A proline on one of the target's strands lies at the heart of this site, offering a binder both a nonpolar ring and a backbone oxygen. The target is a putative pterin-4-alpha-carbinolamine dehydratase from Colwellia psychrerythraea, and the binder is a nanobody. Nothing was tested experimentally; all structures and effects on binding are a model's predictions.

Target sequence: MTVQSNNKLASQVCEACHVDAPKVSDEELKELIGLIPDWVPQVRDNVMMLEREYKFKNYKLAWAFANKVSELAESEFHHPSILLEWGKVTVTWWTHSIGGLHKNDFICAAKTDQLGD

Starting nanobody: QVQLQESGGGLVQAGGSLKLSCTASGLTFRDNGMGWFRQIARKKREFVASIGILGIHINYLDSVKGRFIISRDDAKNTLYLQMNSLKPEDTAVYYCAAGRNRPRLISEELFDYWGQGTQVTVSS

Here is the predicted structure of the unmutated complex.
Amino acid sequence: MTVQSNNKLASQVCEACHVDAPKVSDEELKELIGLIPDWVPQVRDNVMMLEREYKFKNYKLAWAFANKVSELAESEFHHPSILLEWGKVTVTWWTHSIGGLHKNDFICAAKTDQLGD
Amino acid sequence: QVQLQESGGGLVQAGGSLKLSCTASGLTFRDNGMGWFRQIARKKREFVASIGILGIHINYLDSVKGRFIISRDDAKNTLYLQMNSLKPEDTAVYYCAAGRNRPRLISEELFDYWGQGTQVTVSS
Repeated sequence: MTVQSNNKLASQVCEACHVDAPKVSDEELKELIGLIPDWVPQVRDNVMMLEREYKFKNYKLAWAFANKVSELAESEFHHPSILLEWGKVTVTWWTHSIGGLHKNDFICAAKTDQLGD
Repeated sequence: QVQLQESGGGLVQAGGSLKLSCTASGLTFRDNGMGWFRQIARKKREFVASIGILGIHINYLDSVKGRFIISRDDAKNTLYLQMNSLKPEDTAVYYCAAGRNRPRLISEELFDYWGQGTQVTVSS
């Protein structure tokens, strides 16, 4: 019997985010992060972000994963930072237009998790 | 320029309580993961507790779990360690530390800034 994984976020589509949209609250962040437990909040230059490191056996596998993340970003028209290193890819999602986190960032983080399977 | 200053140490009877504080300056406290370490005489410094930004990802040394409570007050740039049910084996110098936020802030190398330490002595 297949237990349905927590795909509720991953099945959603990113929506347009107006520049005046409110950032997710700290309470919302704590709830949403529970659906993507391998992701961690980070703050850089006063901007809250979601970050996860993925490890691979070599550069070629990391590179292939980074390409998949780039394709996801284009299809969602929402873009992360991607740091490619030998055997490691660091993916960081945030919403540039509001300088922080929007539900789209959690959606894209969940979709990114599915790429690493 | 970064300074972490511990306070609240002292002598206490076994079974008693102490609350340690660590005040930070010269860094953006809210953006850092924070932790407590201790050094028992003649032993390596050991992890005690850590707390991530927004209180996400709290970790404890197994032997203190349920007795010690880490917390943070970002408005006051202050980290706390409430230490209850103290035992003589908790006697140590306690250090406050700050580093980049991570899900498991449990080892010394993950912390960039350290306080000078405060002595906690638990008598039998």

Numbering is sequential along each chain, not by antibody convention, and residues are the nanobody's unless marked as the target's.

Initially, Ile53 and Ile56 of CDR2 rest against that proline, target Pro41, while Leu54 meets a nearby helix. In CDR3, Asn101 hydrogen-bonds to the strand and Arg100 pairs with target Glu51. Each mutant is built from, and compared with, the best sequence so far, called the working design.

## Mutant 1

What follows from changing Gly55 to Asp and Glu108 to Pro?

Result: The predicted effect is positive, and both substitutions are kept. Neither position, in CDR2 and CDR3 respectively, touches the target steadily before or after, so contacts do not explain the gain. Both substitutions restrict backbone freedom, which might steady the loops.

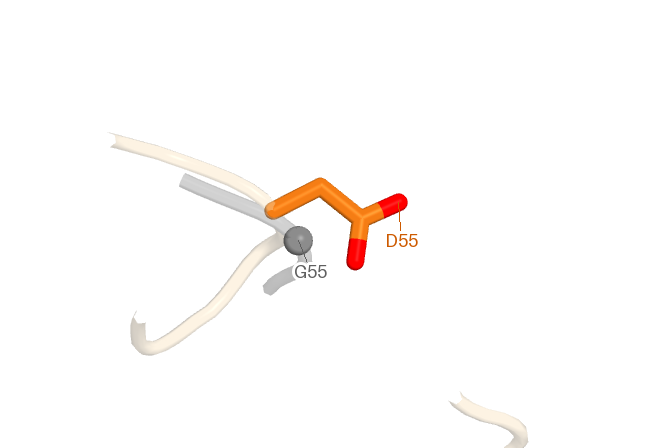
Gly55 to Asp, with the old residue gray and the new orange; target residues, blue in close-ups, are too distant to appear here. In every panel, a dashed line is a polar contact in that particular model; the discussion ignores those that don't recur across predictions.

## Mutant 2

How does binding respond to Ile53 to Met and Ile106 to Thr?

Result: The pair is predicted to boost binding and joins the working design. Ile53 touches target Pro41, whereas the longer, flexible Met53 also reaches target Val43 and Met48. Position 106 has no lasting contact either way, so fuller coverage of this nonpolar patch is the likelier cause, though it is not tested alone.

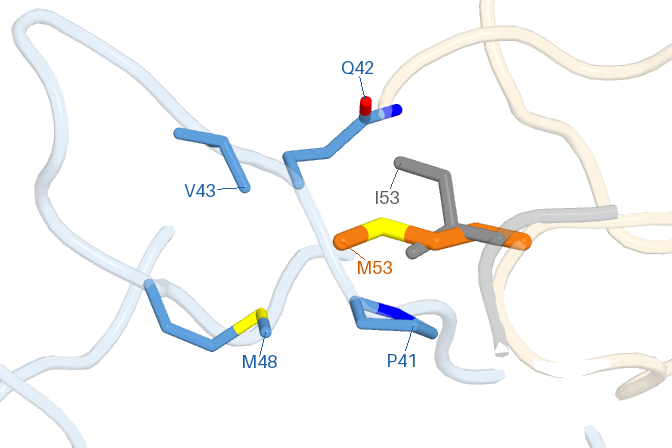
Ile53 to Met, beside target Pro41, Val43 and Met48.

## Mutant 3

What happens with His57 to Tyr and Arg102 to Tyr?

Result: The predicted effect is negative, and the working design stands. His57 hydrogen-bonds to the backbone of target Pro37 and Trp39, while Tyr57 instead leans on target Val40 and Pro41. Tyr102 gives up arginine's salt bridge to target Glu53, and Ile56 loses target Lys30 and Ile33. The larger ring at 57 may displace part of CDR2.

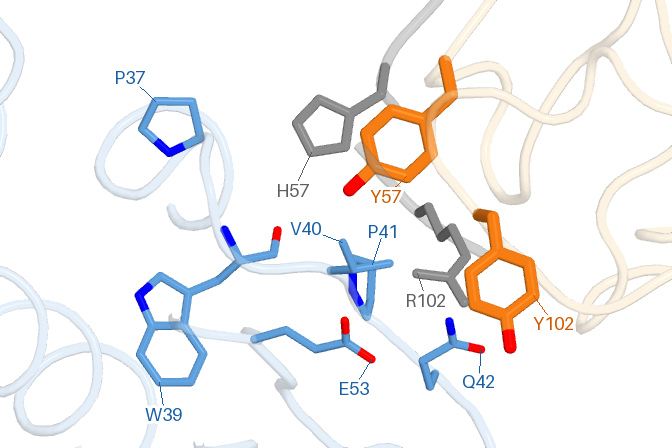
His57 to Tyr and Arg102 to Tyr, with target Pro37, Trp39, Val40, Pro41 and Glu53.

## Mutant 4

How do Asp31 to Tyr and Pro103 to Arg fare?

Result: They are predicted to diminish binding and are dropped. Position 31 in CDR1 still touches target Val43. Arg103 retains proline's contact with target Val40 and adds a salt bridge to target Asp38. These contacts leave the loss unexplained; perhaps proline's rigidity helps shape CDR3.

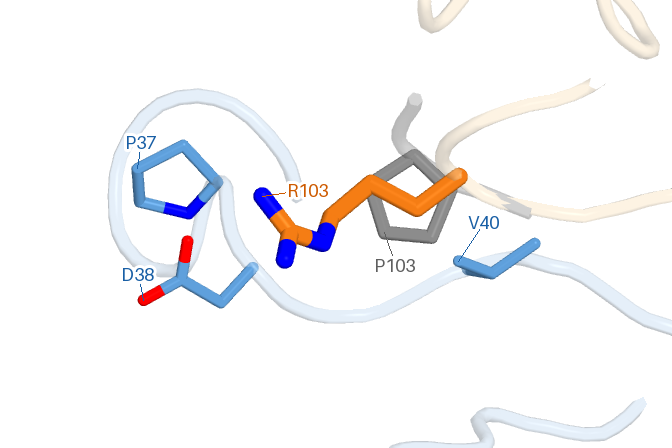
Pro103 to Arg, near target Pro37, Asp38 and Val40.

## Mutant 5

What do Met53 to Leu and Ile56 to Val do?

Result: Their predicted effect is negative, so neither is kept. Leu53 touches target Pro41 and Gln42 but misses target Val43 and Met48. Val56 holds target Ile33 and Pro41 but loses target Lys30. Both replacements remain nonpolar, suggesting that reach matters as well as hydrophobicity.

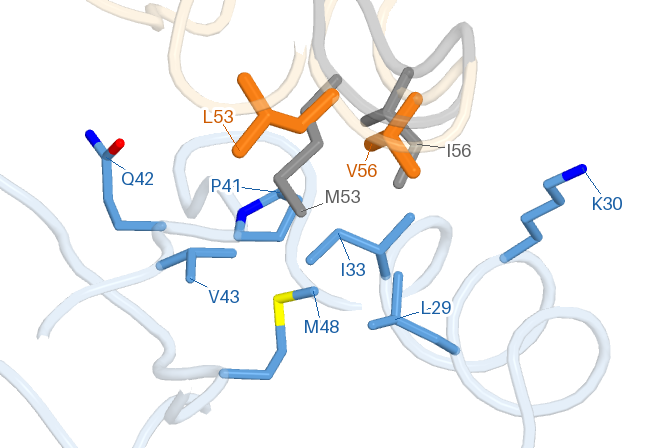
Met53 to Leu and Ile56 to Val, among target Lys30, Ile33, Pro41, Val43 and Met48.

## Mutant 6

What comes of combining Leu54 to Tyr, Arg100 to His and Asn101 to Met?

Result: The combination is predicted to diminish binding greatly and is discarded. Tyr54 gains contacts, including a hydrogen bond to target Asp26. However, His100 trades the salt bridge with target Glu51 for a hydrogen bond to target Gln42, and Met101 loses asparagine's hydrogen bonds to target Pro41 and Gln42. Met53, Ile56 and His57 also shed contacts. The scattered losses probably outweigh what tyrosine adds.

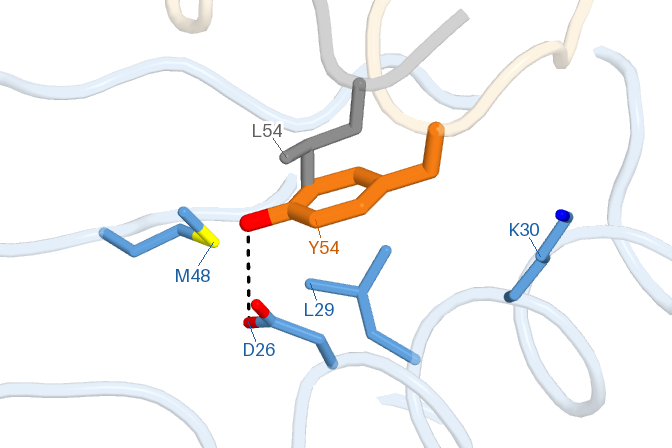
Leu54 to Tyr, against target Asp26, Leu29, Lys30 and Met48.

## Mutant 7

Where do Arg102 to Gly and Ser107 to Lys lead?

Result: The predicted effect is roughly neutral, and the working design stays as it is. Gly102 only grazes target Val40 and forfeits the salt bridge to target Glu53, while position 107 makes no stable contact in either form. That bridge appears dispensable, unless Lys107 somehow compensates.

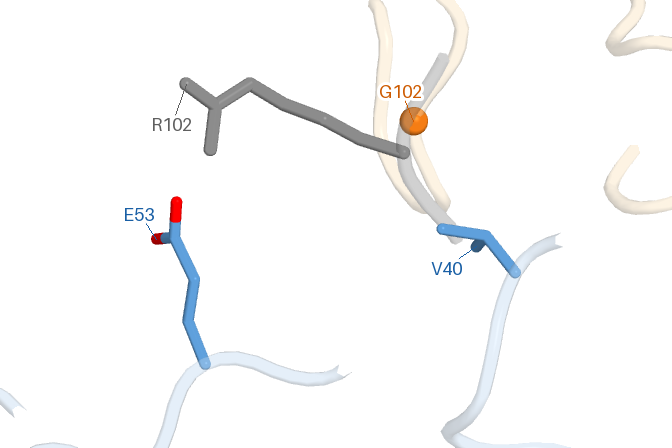
Arg102 to Gly, with target Val40 and Glu53.

## Mutant 8

What is the effect of Leu54 to Ile with Asn101 to Lys?

Result: The predicted effect is strongly negative, and both are dropped. The nanobody cannot be placed reliably, so its new contacts are unknown. Isoleucine's earlier branching may fit poorly against target Asp26 and Leu29, or lysine may be too long to reproduce asparagine's bonding to the strand.

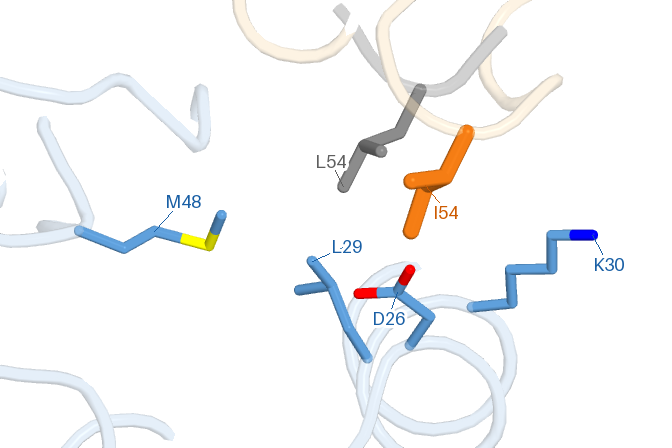
Leu54 to Ile, beside target Asp26, Leu29, Lys30 and Met48.

## Mutant 9

How about Leu54 to Tyr, Arg100 to Lys and Asn101 to Ser?

Result: This set is predicted to diminish binding sharply and is not adopted. No trustworthy bound arrangement emerges. Lysine preserves the charge that pairs with target Glu51, and serine remains polar, so either precise geometry matters there or the bulky Tyr54 may be the obstacle.

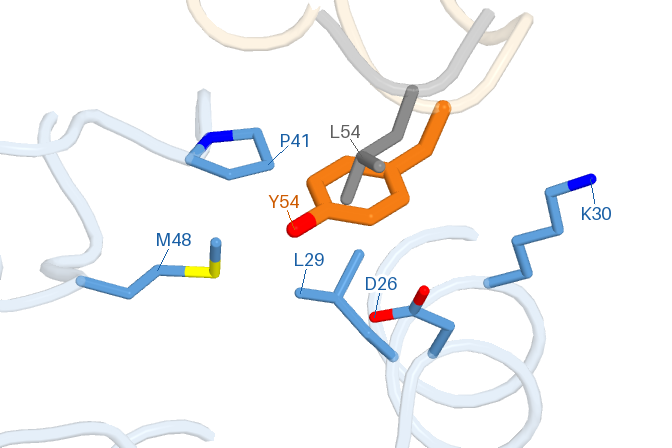
Leu54 to Tyr, with target Asp26, Leu29, Lys30, Pro41 and Met48.

## Mutant 10

What follows from His57 to Leu, Arg100 to Ser and Asn101 to Leu?

Result: A large negative effect is predicted, and the working design stands. The modelled complex is too uncertain to read. All three original side chains make polar contacts that their replacements seem ill equipped to copy. Leu54 is untouched, so a steep loss does not require changing it.

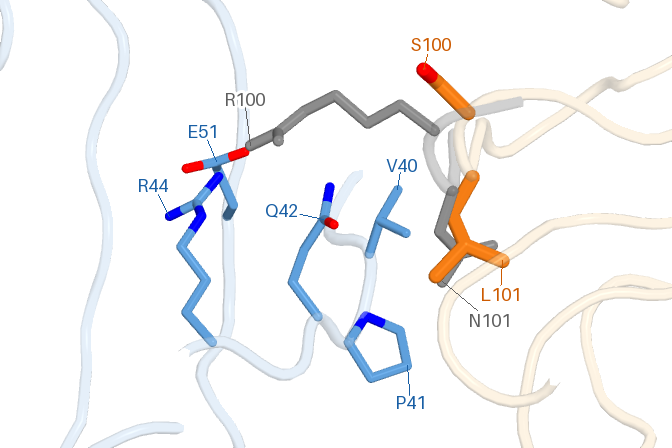
Arg100 to Ser and Asn101 to Leu, near target Pro41, Gln42, Arg44 and Glu51.

## Mutant 11

How does the design take Leu54 to Ala and Arg102 to Asn?

Result: These substitutions are predicted to diminish binding greatly and are set aside. Ala54 reaches target Leu29 but no longer target Asp26, and Asn102 loses the bridge to target Glu53. His57 also loses its packing against target Pro37 and its hydrogen bond to target Trp39. Since mutant 7 tolerates losing the bridge, shortening Leu54 is the likelier cause.

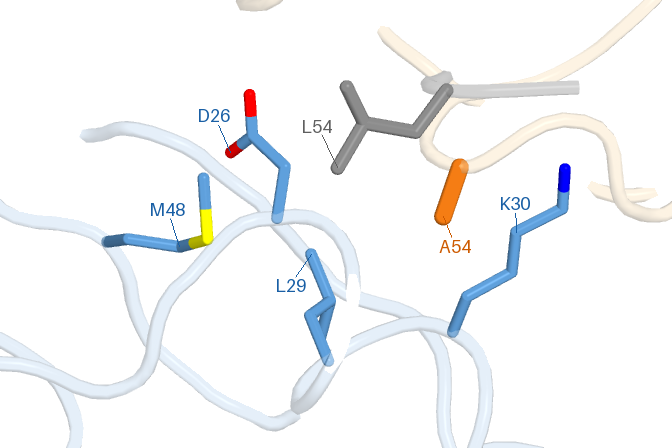
Leu54 to Ala, facing target Asp26, Leu29, Lys30 and Met48.

## Mutant 12

What happens with Asn32 to Tyr, Arg102 to Gly and Phe111 to Tyr?

Result: Together they are predicted to boost binding, and all enter the working design. The contacts offer no explanation. Positions 32 and 111 never engage the target steadily, the bridge to target Glu53 disappears, and Ile56 and His57 stop resting on target Lys30 and Pro37, respectively. Gly102 also appears in the neutral mutant 7, hinting that one or both tyrosines help indirectly.

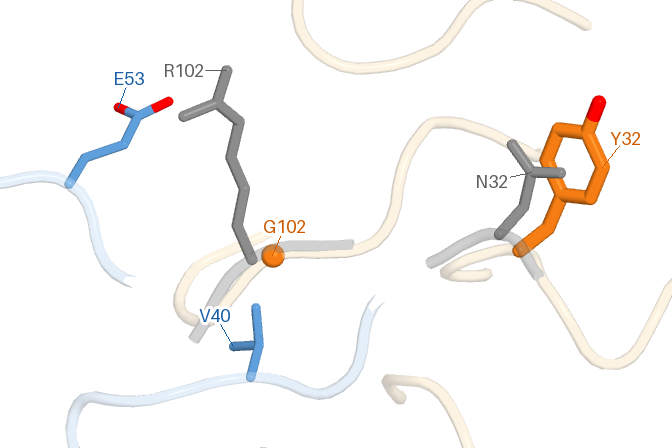
Arg102 to Gly and Asn32 to Tyr, with target Val40 and Glu53.

## Mutant 13

What do Leu54 to Gln and Asn101 to Asp bring?

Result: Their predicted effect is strongly negative, and neither is retained. No dependable placement is found. Glutamine puts a polar group where leucine now lies against target Asp26, Leu29 and Lys30. Aspartate matches asparagine's shape, but its charged side chain cannot donate a hydrogen bond to the backbone oxygen of target Pro41. Either mismatch could be responsible.

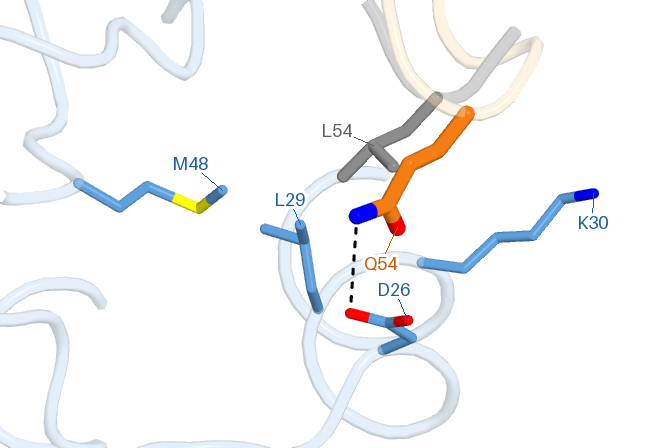
Leu54 to Gln, near target Asp26, Leu29, Lys30 and Met48.

## Mutant 14

How do Leu54 to Val and Ile56 to Phe fare?

Result: The pair is predicted to diminish binding severely and is dropped. The mutant's position on the target is uncertain. Valine may fall short of the helix, while phenylalanine may crowd the space that Ile56 occupies between target Ile33 and Pro41.

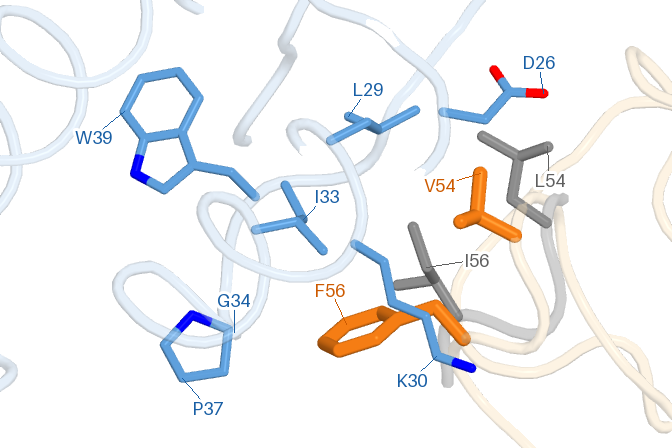
Leu54 to Val and Ile56 to Phe, with target Asp26, Leu29, Lys30, Ile33 and Trp39.

## Mutant 15

What comes of Arg30 to Asn together with His57 to Tyr?

Result: The predicted effect is large and negative, leaving the working design unchanged. In CDR1, Asn30 loses arginine's salt bridge to target Asp26. Tyr57 still bonds to the backbone of target Trp39 and now touches target Pro41, but loses the bond to target Pro37. Ile56 leaves target Ile33, although Leu54 gains a backbone hydrogen bond to target Lys30. The missing bridge and a shifted CDR2 may both contribute.

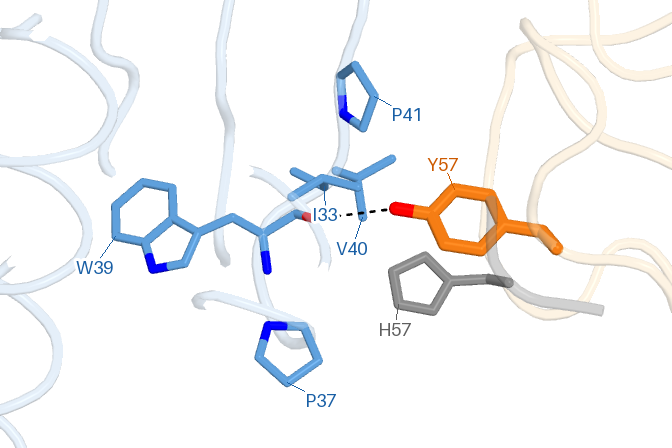
His57 to Tyr, beside target Ile33, Pro37, Trp39 and Pro41.

## Mutant 16

How does binding respond to Leu54 to Met and Asn101 to Val?

Result: They are predicted to diminish binding greatly and are not kept. Met54 touches the same helix residues as leucine. Val101, however, merely brushes target Val40 and loses the hydrogen bonds to target Pro41 and Gln42, while Arg100 slips off target Gln42. This points toward position 101, without isolating it.

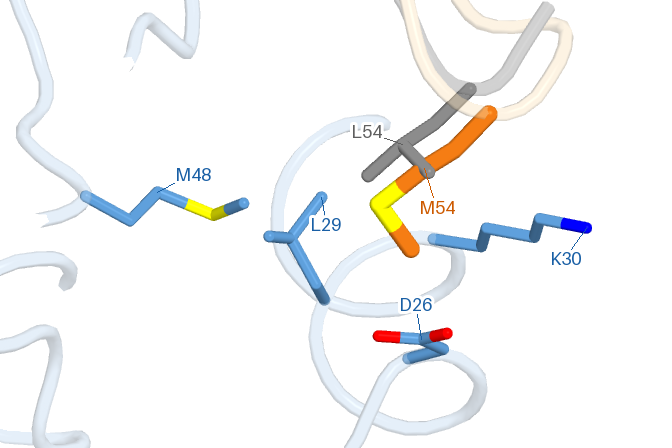
Leu54 to Met, against target Asp26, Leu29, Lys30 and Met48.

## The resulting design

Mutant 12 is the best overall, carrying Asn32 to Tyr, Ile53 to Met, Gly55 to Asp, Arg102 to Gly, Ile106 to Thr, Glu108 to Pro and Phe111 to Tyr. Together these are predicted to boost binding greatly over the start, with moderate confidence in the modelled interface.

Final sequence: QVQLQESGGGLVQAGGSLKLSCTASGLTFRDYGMGWFRQIARKKREFVASIGMLDIHINYLDSVKGRFIISRDDAKNTLYLQMNSLKPEDTAVYYCAAGRNGPRLTSPELYDYWGQGTQVTVSS

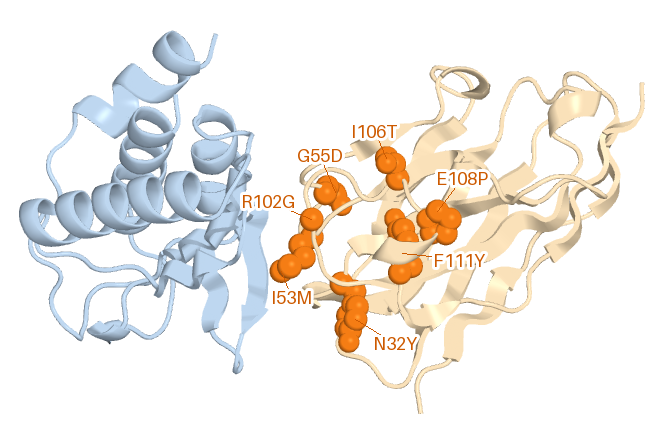
The final complex, with the target pale blue, the nanobody pale orange and substituted side chains as orange spheres.

## What this target wants

The predictions favor well-fitted nonpolar side chains in CDR2: a long Met53 over target Pro41 and Met48, Leu54 against the helix, and Ile56 between target Ile33 and Pro41. They also favor compact hydrogen-bonding residues, with His57 addressing the backbone of target Pro37 and Trp39, and Asn101 engaging target Pro41 and Gln42. Positively charged Arg30 and Arg100 pair with target Asp26 and Glu51, respectively, and Pro103 rests on target Val40. The salt bridge from position 102 seems optional.

Above all, the predictions argue against replacing Leu54 or Asn101: every such mutant fares far worse, though each carries other substitutions too. They also disfavor mutants with tyrosine at 57, shorter side chains at 53 and 56, or phenylalanine at 56.